The target is a TubC N-terminal docking domain-containing protein from Rubrobacteraceae, possibly just one domain of it.

Target sequence: MNAKLLLDDLRGRGVKIETDGERLLVDAPAGVITEDLRDALIKNKTGLLKLLERERRRLEEASMRGLIIRWSEYPTWIKLHDPLTGEWHEVRASECLPGIIRTANRYYRRKDDTA

Starting binder: DIEKFAKRREIAKRLFREFIEFLRKNVKNAPKRQEYLIDIYLALSSLPMSEEKLREAVAKAKARVKADQ

A model of the two together, with the target as the first chain:
Amino acid sequence: MNAKLLLDDLRGRGVKIETDGERLLVDAPAGVITEDLRDALIKNKTGLLKLLERERRRLEEASMRGLIIRWSEYPTWIKLHDPLTGEWHEVRASECLPGIIRTANRYYRRKDDTA
Amino acid sequence: DIEKFAKRREIAKRLFREFIEFLRKNVKNAPKRQEYLIDIYLALSSLPMSEEKLREAVAKAKARVKADQ
């Protein structure tokens, strides 16, 4: 099983996976991480780190190019403003990549008045 | 030419909307859809990009999605 397929599978199960640059930071509902999944995480650690770091860099670049990510007025939703279309897209926070949540949280304290 | 910029922007908008719809139909994993969305956004936001390049970028992105399934 390659690292990308594993990452997609874990995220489909509600597992949140991030990196601090050296370690995998895993947040999963109780009972989701079986012995087999734990072994797969260990086996694929290096590949997962590479994927997560690339993901973080690509999200940062998208933000620099004008993709706006904010909390919606509805507490469990994130809104994304796409400058290419001028439209807002709403996604449930529970379904968002951790980097998207982190970006929205950063702007929360800045009193985003566009809502 | 102002008309060229406006036309290119409208084409990009249409292609982006079509790609979002394509993702919803072909990719069930929401985080994976967000990954593809970020990737196509970066591709379509590159400057300068002709209509031909915009269409090529979307076609390449769709082919990648299908290959990944």

All the structures and changes in binding described here are predictions, not measurements.

The first round makes the replacement R9→Y in the binder's first helix. According to the prediction, the variant binds no differently from the starting design, our initial incumbent. R9 only grazes target L84, so it has little to lose. The tyrosine variant cannot be placed confidently on the target, however, so its contacts are unknown and the tie is uncertain. R9 stays.

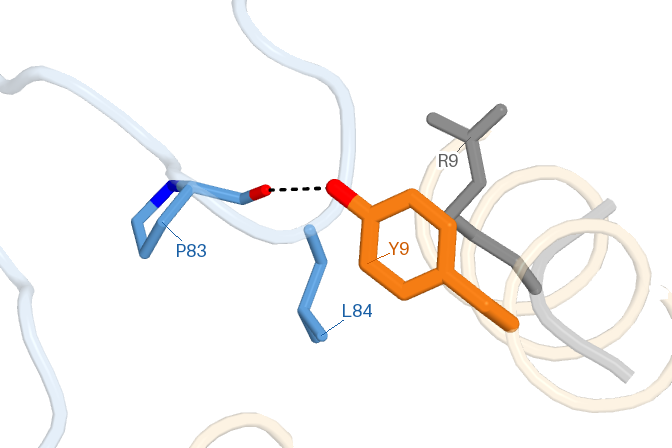
R9→Y near target P83 and L84, with the old side chain in gray, the new one in orange and target residues in blue. These views use one predicted model apiece and draw its polar contacts as dashes; the text counts only contacts that most of the models share.

Next is N29→A, in the loop between the binder's first two helices. I'd call it neutral for predicted binding. The asparagine's hydrogen bond to the backbone of target D8 disappears, as does the contact between binder P31 and target R11. Neither seems to matter much, and the incumbent stands.

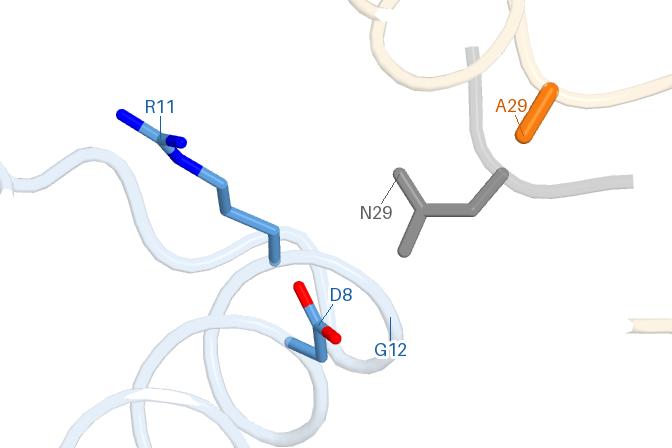
N29→A beside target D8, R11 and G12.

With E35→Q/D39→E, both in the binder's second helix, the modelled complex is likely tighter than the incumbent's. E35 forms salt bridges with target K4 and R11, but also sits close to the target's acidic D8 and E55. Glutamine gives up the bridges, removes the repulsion and hydrogen-bonds to E55. At position 39, aspartate pairs only with target R58, whereas the longer glutamate reaches R54 too. Binder D68 also picks up a salt bridge to target K4, though binder R64 comes near that same positive charge. Either replacement could account for the gain, and both are carried forward.

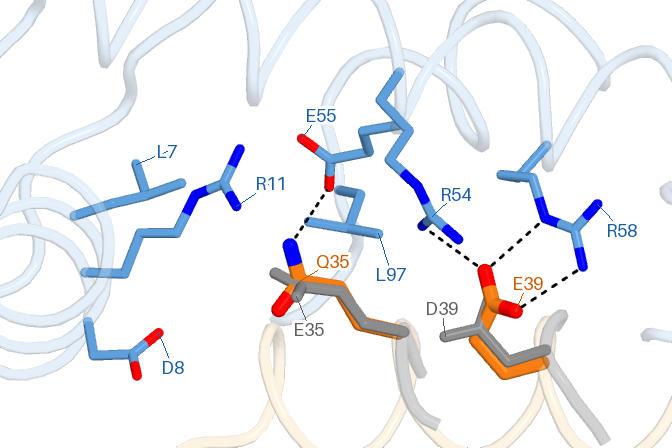
E35→Q/D39→E among target D8, R11, R54, E55 and R58.

Taken as a pair, Q34→F/Y41→W in the second helix appears to disfavor binding strongly in the prediction. In the incumbent, Q34 hydrogen-bonds to the backbone of target E95 and L97 while lying against C96, L97 and I100. Binder Y41 rests on target A62, L67, D82 and P83 and bonds to the backbone of R65 and L67. The new rings cannot reproduce those bonds, and no reliable pose emerges. I can't divide the blame from this round, and neither replacement is kept.

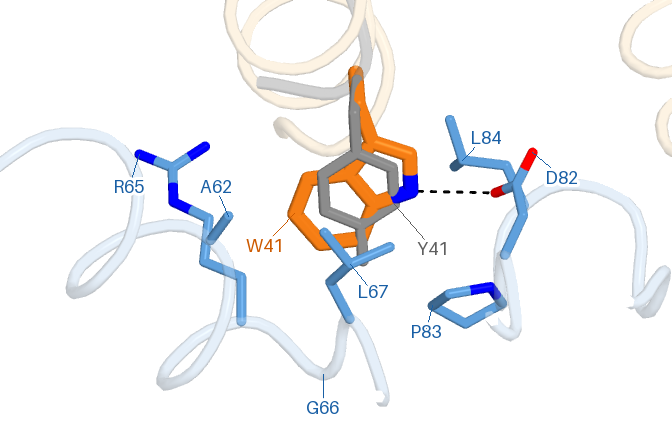
Y41→W, one of this round's replacements, near target A62, R65, L67 and P83.

The following round tries Q34→Y alone. The prediction has this variant binding far worse than the incumbent, with no trustworthy pose. Glutamine's amide can both donate and accept hydrogen bonds at the target's E95–L97 loop. Tyrosine has a polar tip too, but on a longer, rigid ring, so I infer that it cannot meet the same backbone groups. Q34 stays.

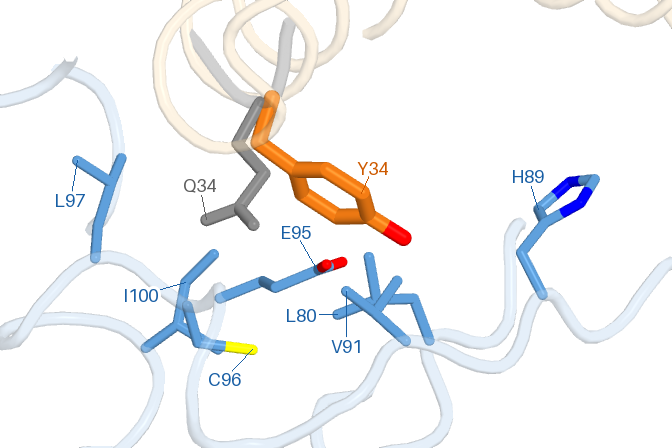
Q34→Y laid onto the earlier design's pose, by target E95, C96, L97 and I100.

Back in the first helix comes R9→F, which I'd rate as neutral for computed binding. In the incumbent, R9 touches target T85 and bonds to its backbone. Phenylalanine exchanges that for nonpolar contact with target L84. The trade looks even, as one might expect at the edge of an interface, and is not adopted.

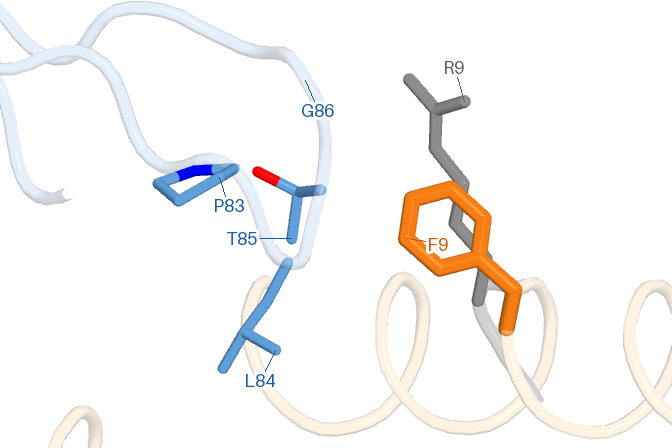
R9→F alongside target P83, L84 and T85.

The complex bearing Y41→D is predicted to be far looser than the incumbent's, and its arrangement is uncertain. The tyrosine ring covers a largely nonpolar patch that includes target A62, L67 and P83. Aspartate would leave much of that uncovered and bring a negative charge toward target D82, which plausibly explains the loss. The incumbent is unchanged.

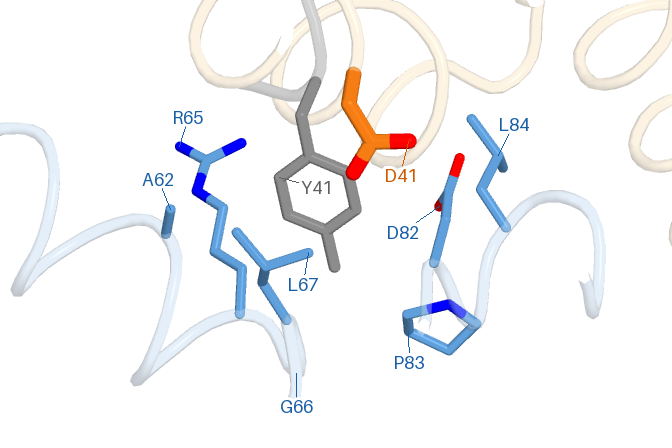
Y41→D laid onto the earlier design's pose, near target A62, L67, D82 and P83.

On its own, L37→F in the second helix appears to favor binding in the model. The leucine makes no lasting contact with the target, while phenylalanine reaches target L67, L80 and H89. The larger ring presumably fills hydrophobic space that was going unused, outweighing a lost contact between binder N29 and target R11. F37 joins the incumbent.

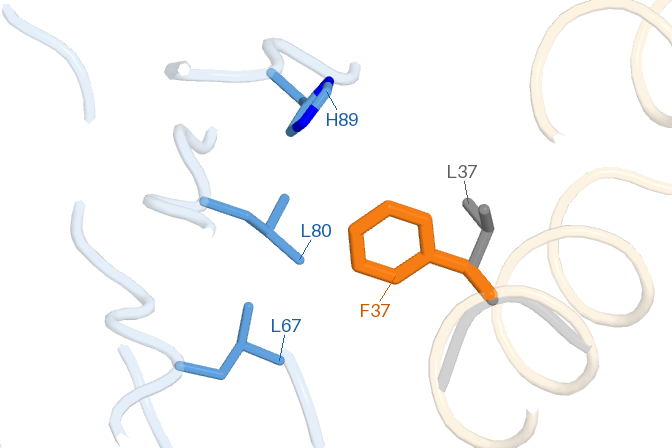
L37→F facing target L67, L80 and H89.

Then comes F16→Y/I38→W, one replacement in each of the first two helices. By the prediction, this variant binds far worse than the incumbent. Binder F16 lies against target D82 and T85, and binder I38 nestles against target R58, L59 and A62. The variant has no dependable pose. I suspect tryptophan is too large for a space that isoleucine already fills, but the added hydroxyl at 16 may also contribute. Both are dropped.

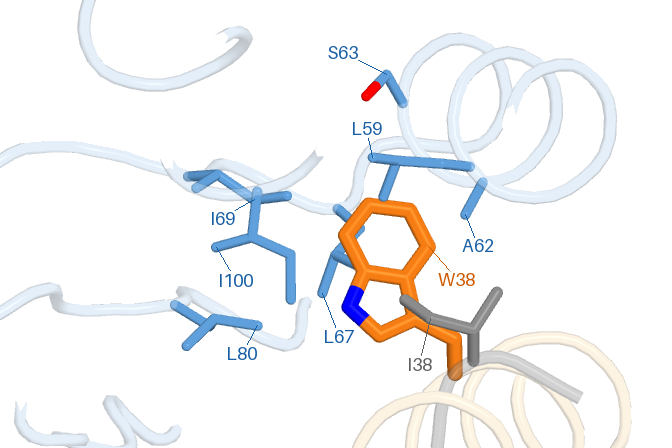
I38→W laid onto the earlier design's pose, among target L59, A62, L67, L80 and I100.

P31→A falls near the start of the second helix, and I'd call it a draw for predicted binding. Alanine touches target R11 and L97 just as proline does, so the proline ring seems to offer nothing special here. The incumbent keeps P31.

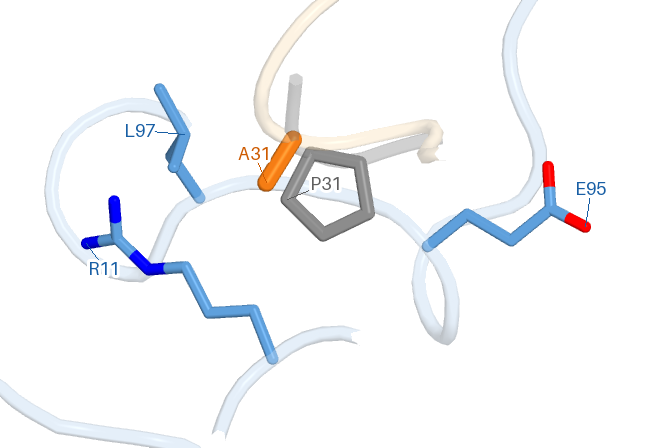
P31→A next to target R11, E95 and L97.

With F37→L/Y41→T, the complex is expected to be looser than the incumbent's. Leucine at 37 only brushes target L80, giving up L67 and H89. Threonine at 41 retains target P83 but loses the rest of tyrosine's footprint, including the backbone hydrogen bonds. Undoing F37 probably costs something by itself, so threonine's share is unclear. Neither is retained.

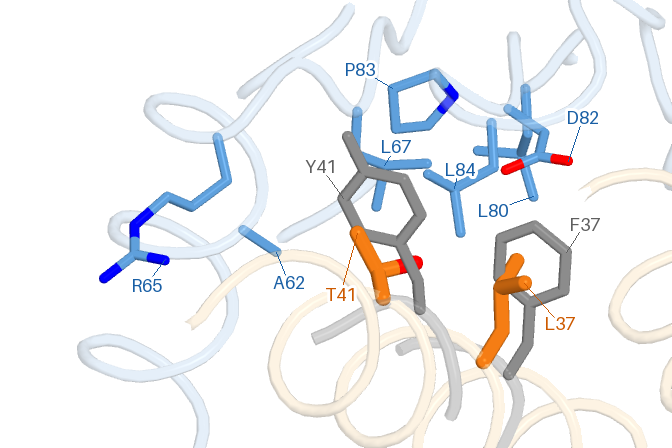
F37→L/Y41→T near target A62, L67, L80 and P83.

Taken by itself, P31→R appears to help computed binding. Arginine preserves the contacts with target R11 and L97, extends along E95 and C96, and hydrogen-bonds to the backbone of S94 and C96. It does put a positive charge near target R11, but the extra grip on the loop seems to outweigh that. Since alanine changed nothing, I'd credit what arginine adds more than the removal of proline. R31 is carried forward.

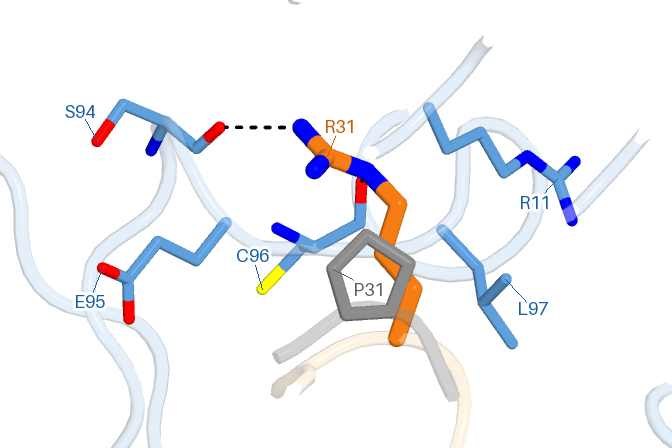
P31→R with target R11 and the S94–L97 loop.

For R9→M/Y41→W, the prediction is weaker binding than the incumbent's. Methionine loses the bond that R9 here makes to the backbone of target P83, and hardly reaches L84. Tryptophan covers much the same patch as tyrosine but makes neither backbone hydrogen bond. Position 9 has been tolerant so far, so I suspect a poorer fit of the bulky indole, though the pair doesn't isolate it. The incumbent stands.

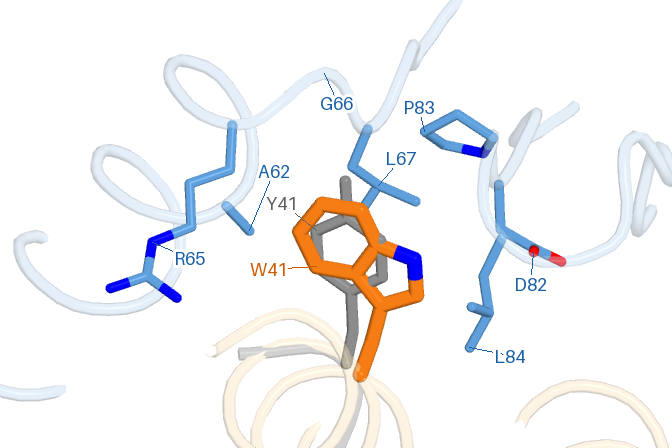
Y41→W, paired this time with R9→M, against target A62, R65, L67, D82 and P83.

Returning to the binder's loop, I'd score N29→V as neutral for modelled binding. By now N29 only skims target D8 and G12, and valine makes no persistent contact. As with alanine, the target seems indifferent, and N29 remains.

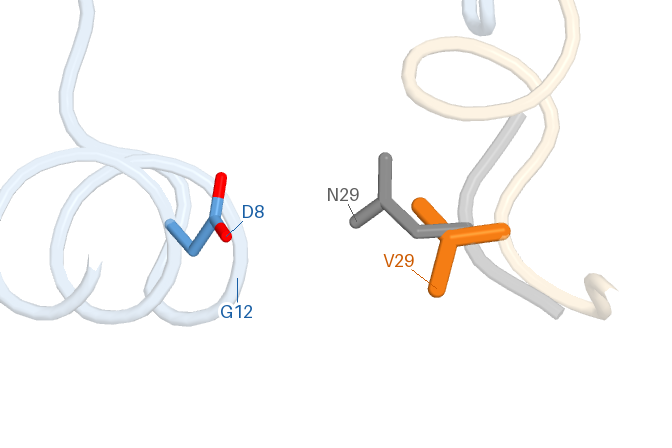
N29→V near target D8 and G12.

The complex with L42→Y, in the second helix, is likely far looser than the incumbent's, and the model finds no convincing pose for it. Leucine lies across target R58, E61 and A62, on the face of a helix. A long aromatic side chain there may hold the two helices apart. L42 stays.

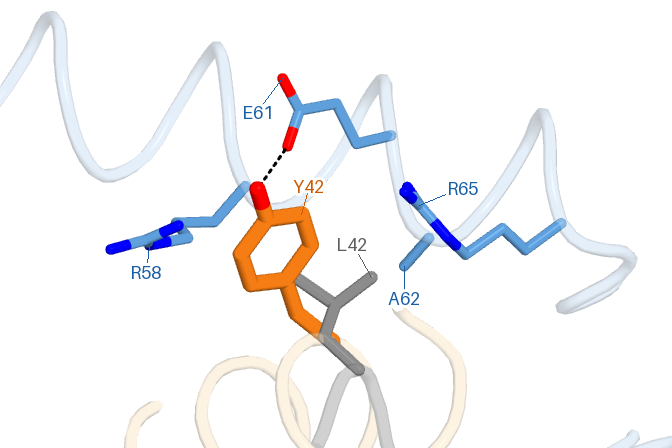
L42→Y against target R58, E61, A62 and R65.

Taken together, R17→Y/E39→K is predicted to disfavor binding strongly. In the first helix, tyrosine turns R17's salt bridge with target E87 into a hydrogen bond and some packing. Lysine at 39 forfeits the salt bridges to target R54 and R58 and sets its own positive charge beside R58. That reversal is the more obvious suspect, but both changes remove favorable charge pairs. Neither is kept.

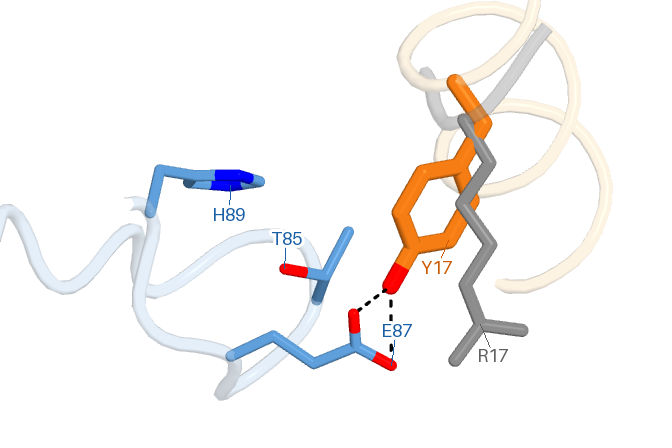
R17→Y, the first-helix half of the pair, by target T85, E87 and H89.

Next, R8→N/Y41→L gives a variant that, according to the prediction, binds better than the incumbent. Binder position 8, in the first helix, has no stable target contact before or after. Leucine at 41 sits on target L67, P83 and L84 but gives up A62, R65 and the backbone hydrogen bonds, while binder R17 gains contact with target T85. The contacts don't readily explain the improvement. Leucine may fit the nonpolar patch more comfortably, or N8 may act indirectly. Tyrosine's hydrogen bonds are evidently dispensable in this setting, and both replacements are carried forward.

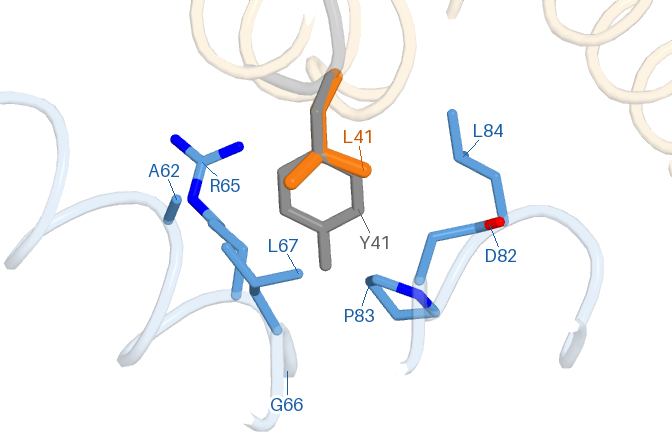
Y41→L near target A62, R65, L67, P83 and L84.

I'd count R9→K/S45→L as a loss for predicted binding. Lysine touches target L84, where R9 now has no regular partner. Leucine at 45, in the second helix, keeps the main-chain hydrogen bond to target R65 and adds contact with A62, L67, P83 and L84. But the pose shifts: binder Q34 gains contacts around target V91 and R92, while binder A30 loses target E95 and binder R31 loses S94 and L97. Added bulk at one end of the helix may unseat the other, although lysine's part is not separated out. The incumbent is retained.

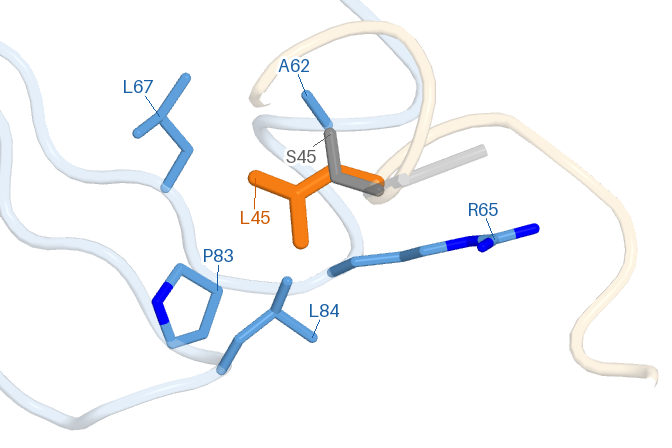
S45→L near target A62, R65, L67, P83 and L84, with the old binder laid onto the new pose.

With Q34→L, the predicted complex is far looser than the incumbent's and has no well-defined pose. Leucine is close to glutamine in size but cannot hydrogen-bond to the backbone of target E95 and L97. Bulk alone is therefore an unlikely explanation for the losses at this position, and the missing amide fits all of them. Q34 stays.

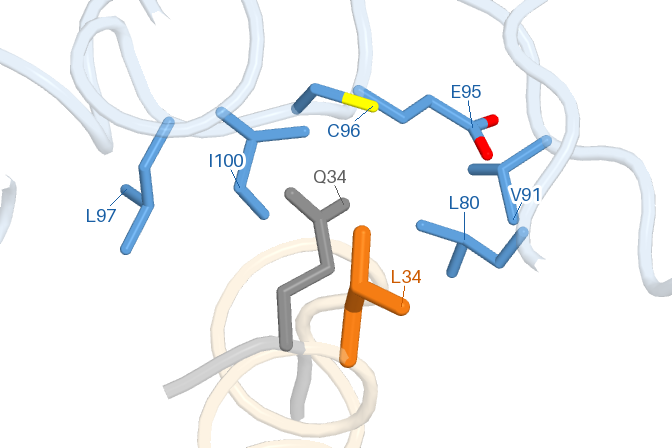
Q34→L among target V91, E95, C96, L97 and I100.

The best design of the run carries R8→N/P31→R/E35→Q/L37→F/D39→E/Y41→L. It has a confidently modelled interface and is predicted to bind far better than the starting design.

Final binder: DIEKFAKNREIAKRLFREFIEFLRKNVKNARKRQQYFIEILLALSSLPMSEEKLREAVAKAKARVKADQ

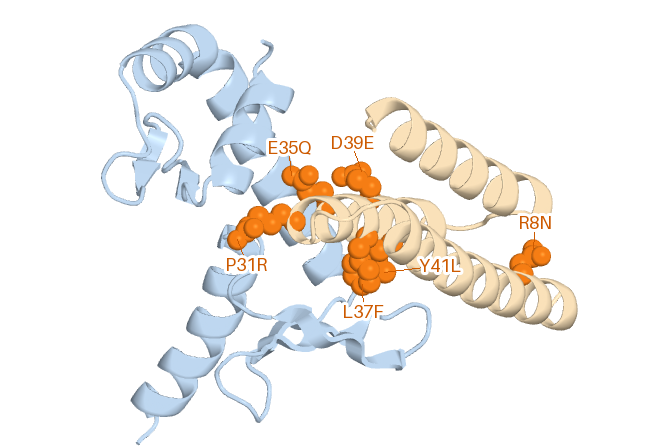
The whole final complex, with the target in pale blue, the binder in pale orange and the side chains that differ from the start as orange spheres.

The predictions favor a binder whose second helix carries most of the interface. At the target's S94–L97 loop, they call for side chains that bond to backbone: glutamine at 34 above all, helped by arginine at 31. The middle of the helix needs well-sized hydrophobic residues, with phenylalanine at 37 against target L67 and H89, isoleucine at 38 and leucine at 42 against the target helix around R58, and leucine at 41 on target L67, P83 and L84. Alongside them, the favored pairing is a neutral amide at 35 facing target E55 and glutamate at 39 facing target R54 and R58. From the first helix, K13, F16 and R17 cover the target's D82–E87 stretch, while binder positions 9 and 29 seem to matter little.

The clearest things to avoid are losing the amide at 34, putting aspartate at 41 and putting tyrosine at 42. On the weaker evidence of paired replacements, the predictions also discourage tryptophan at 38 or 41, threonine at 41, a positive charge at 39, giving up the salt bridge at 17, and a bulky residue in place of S45.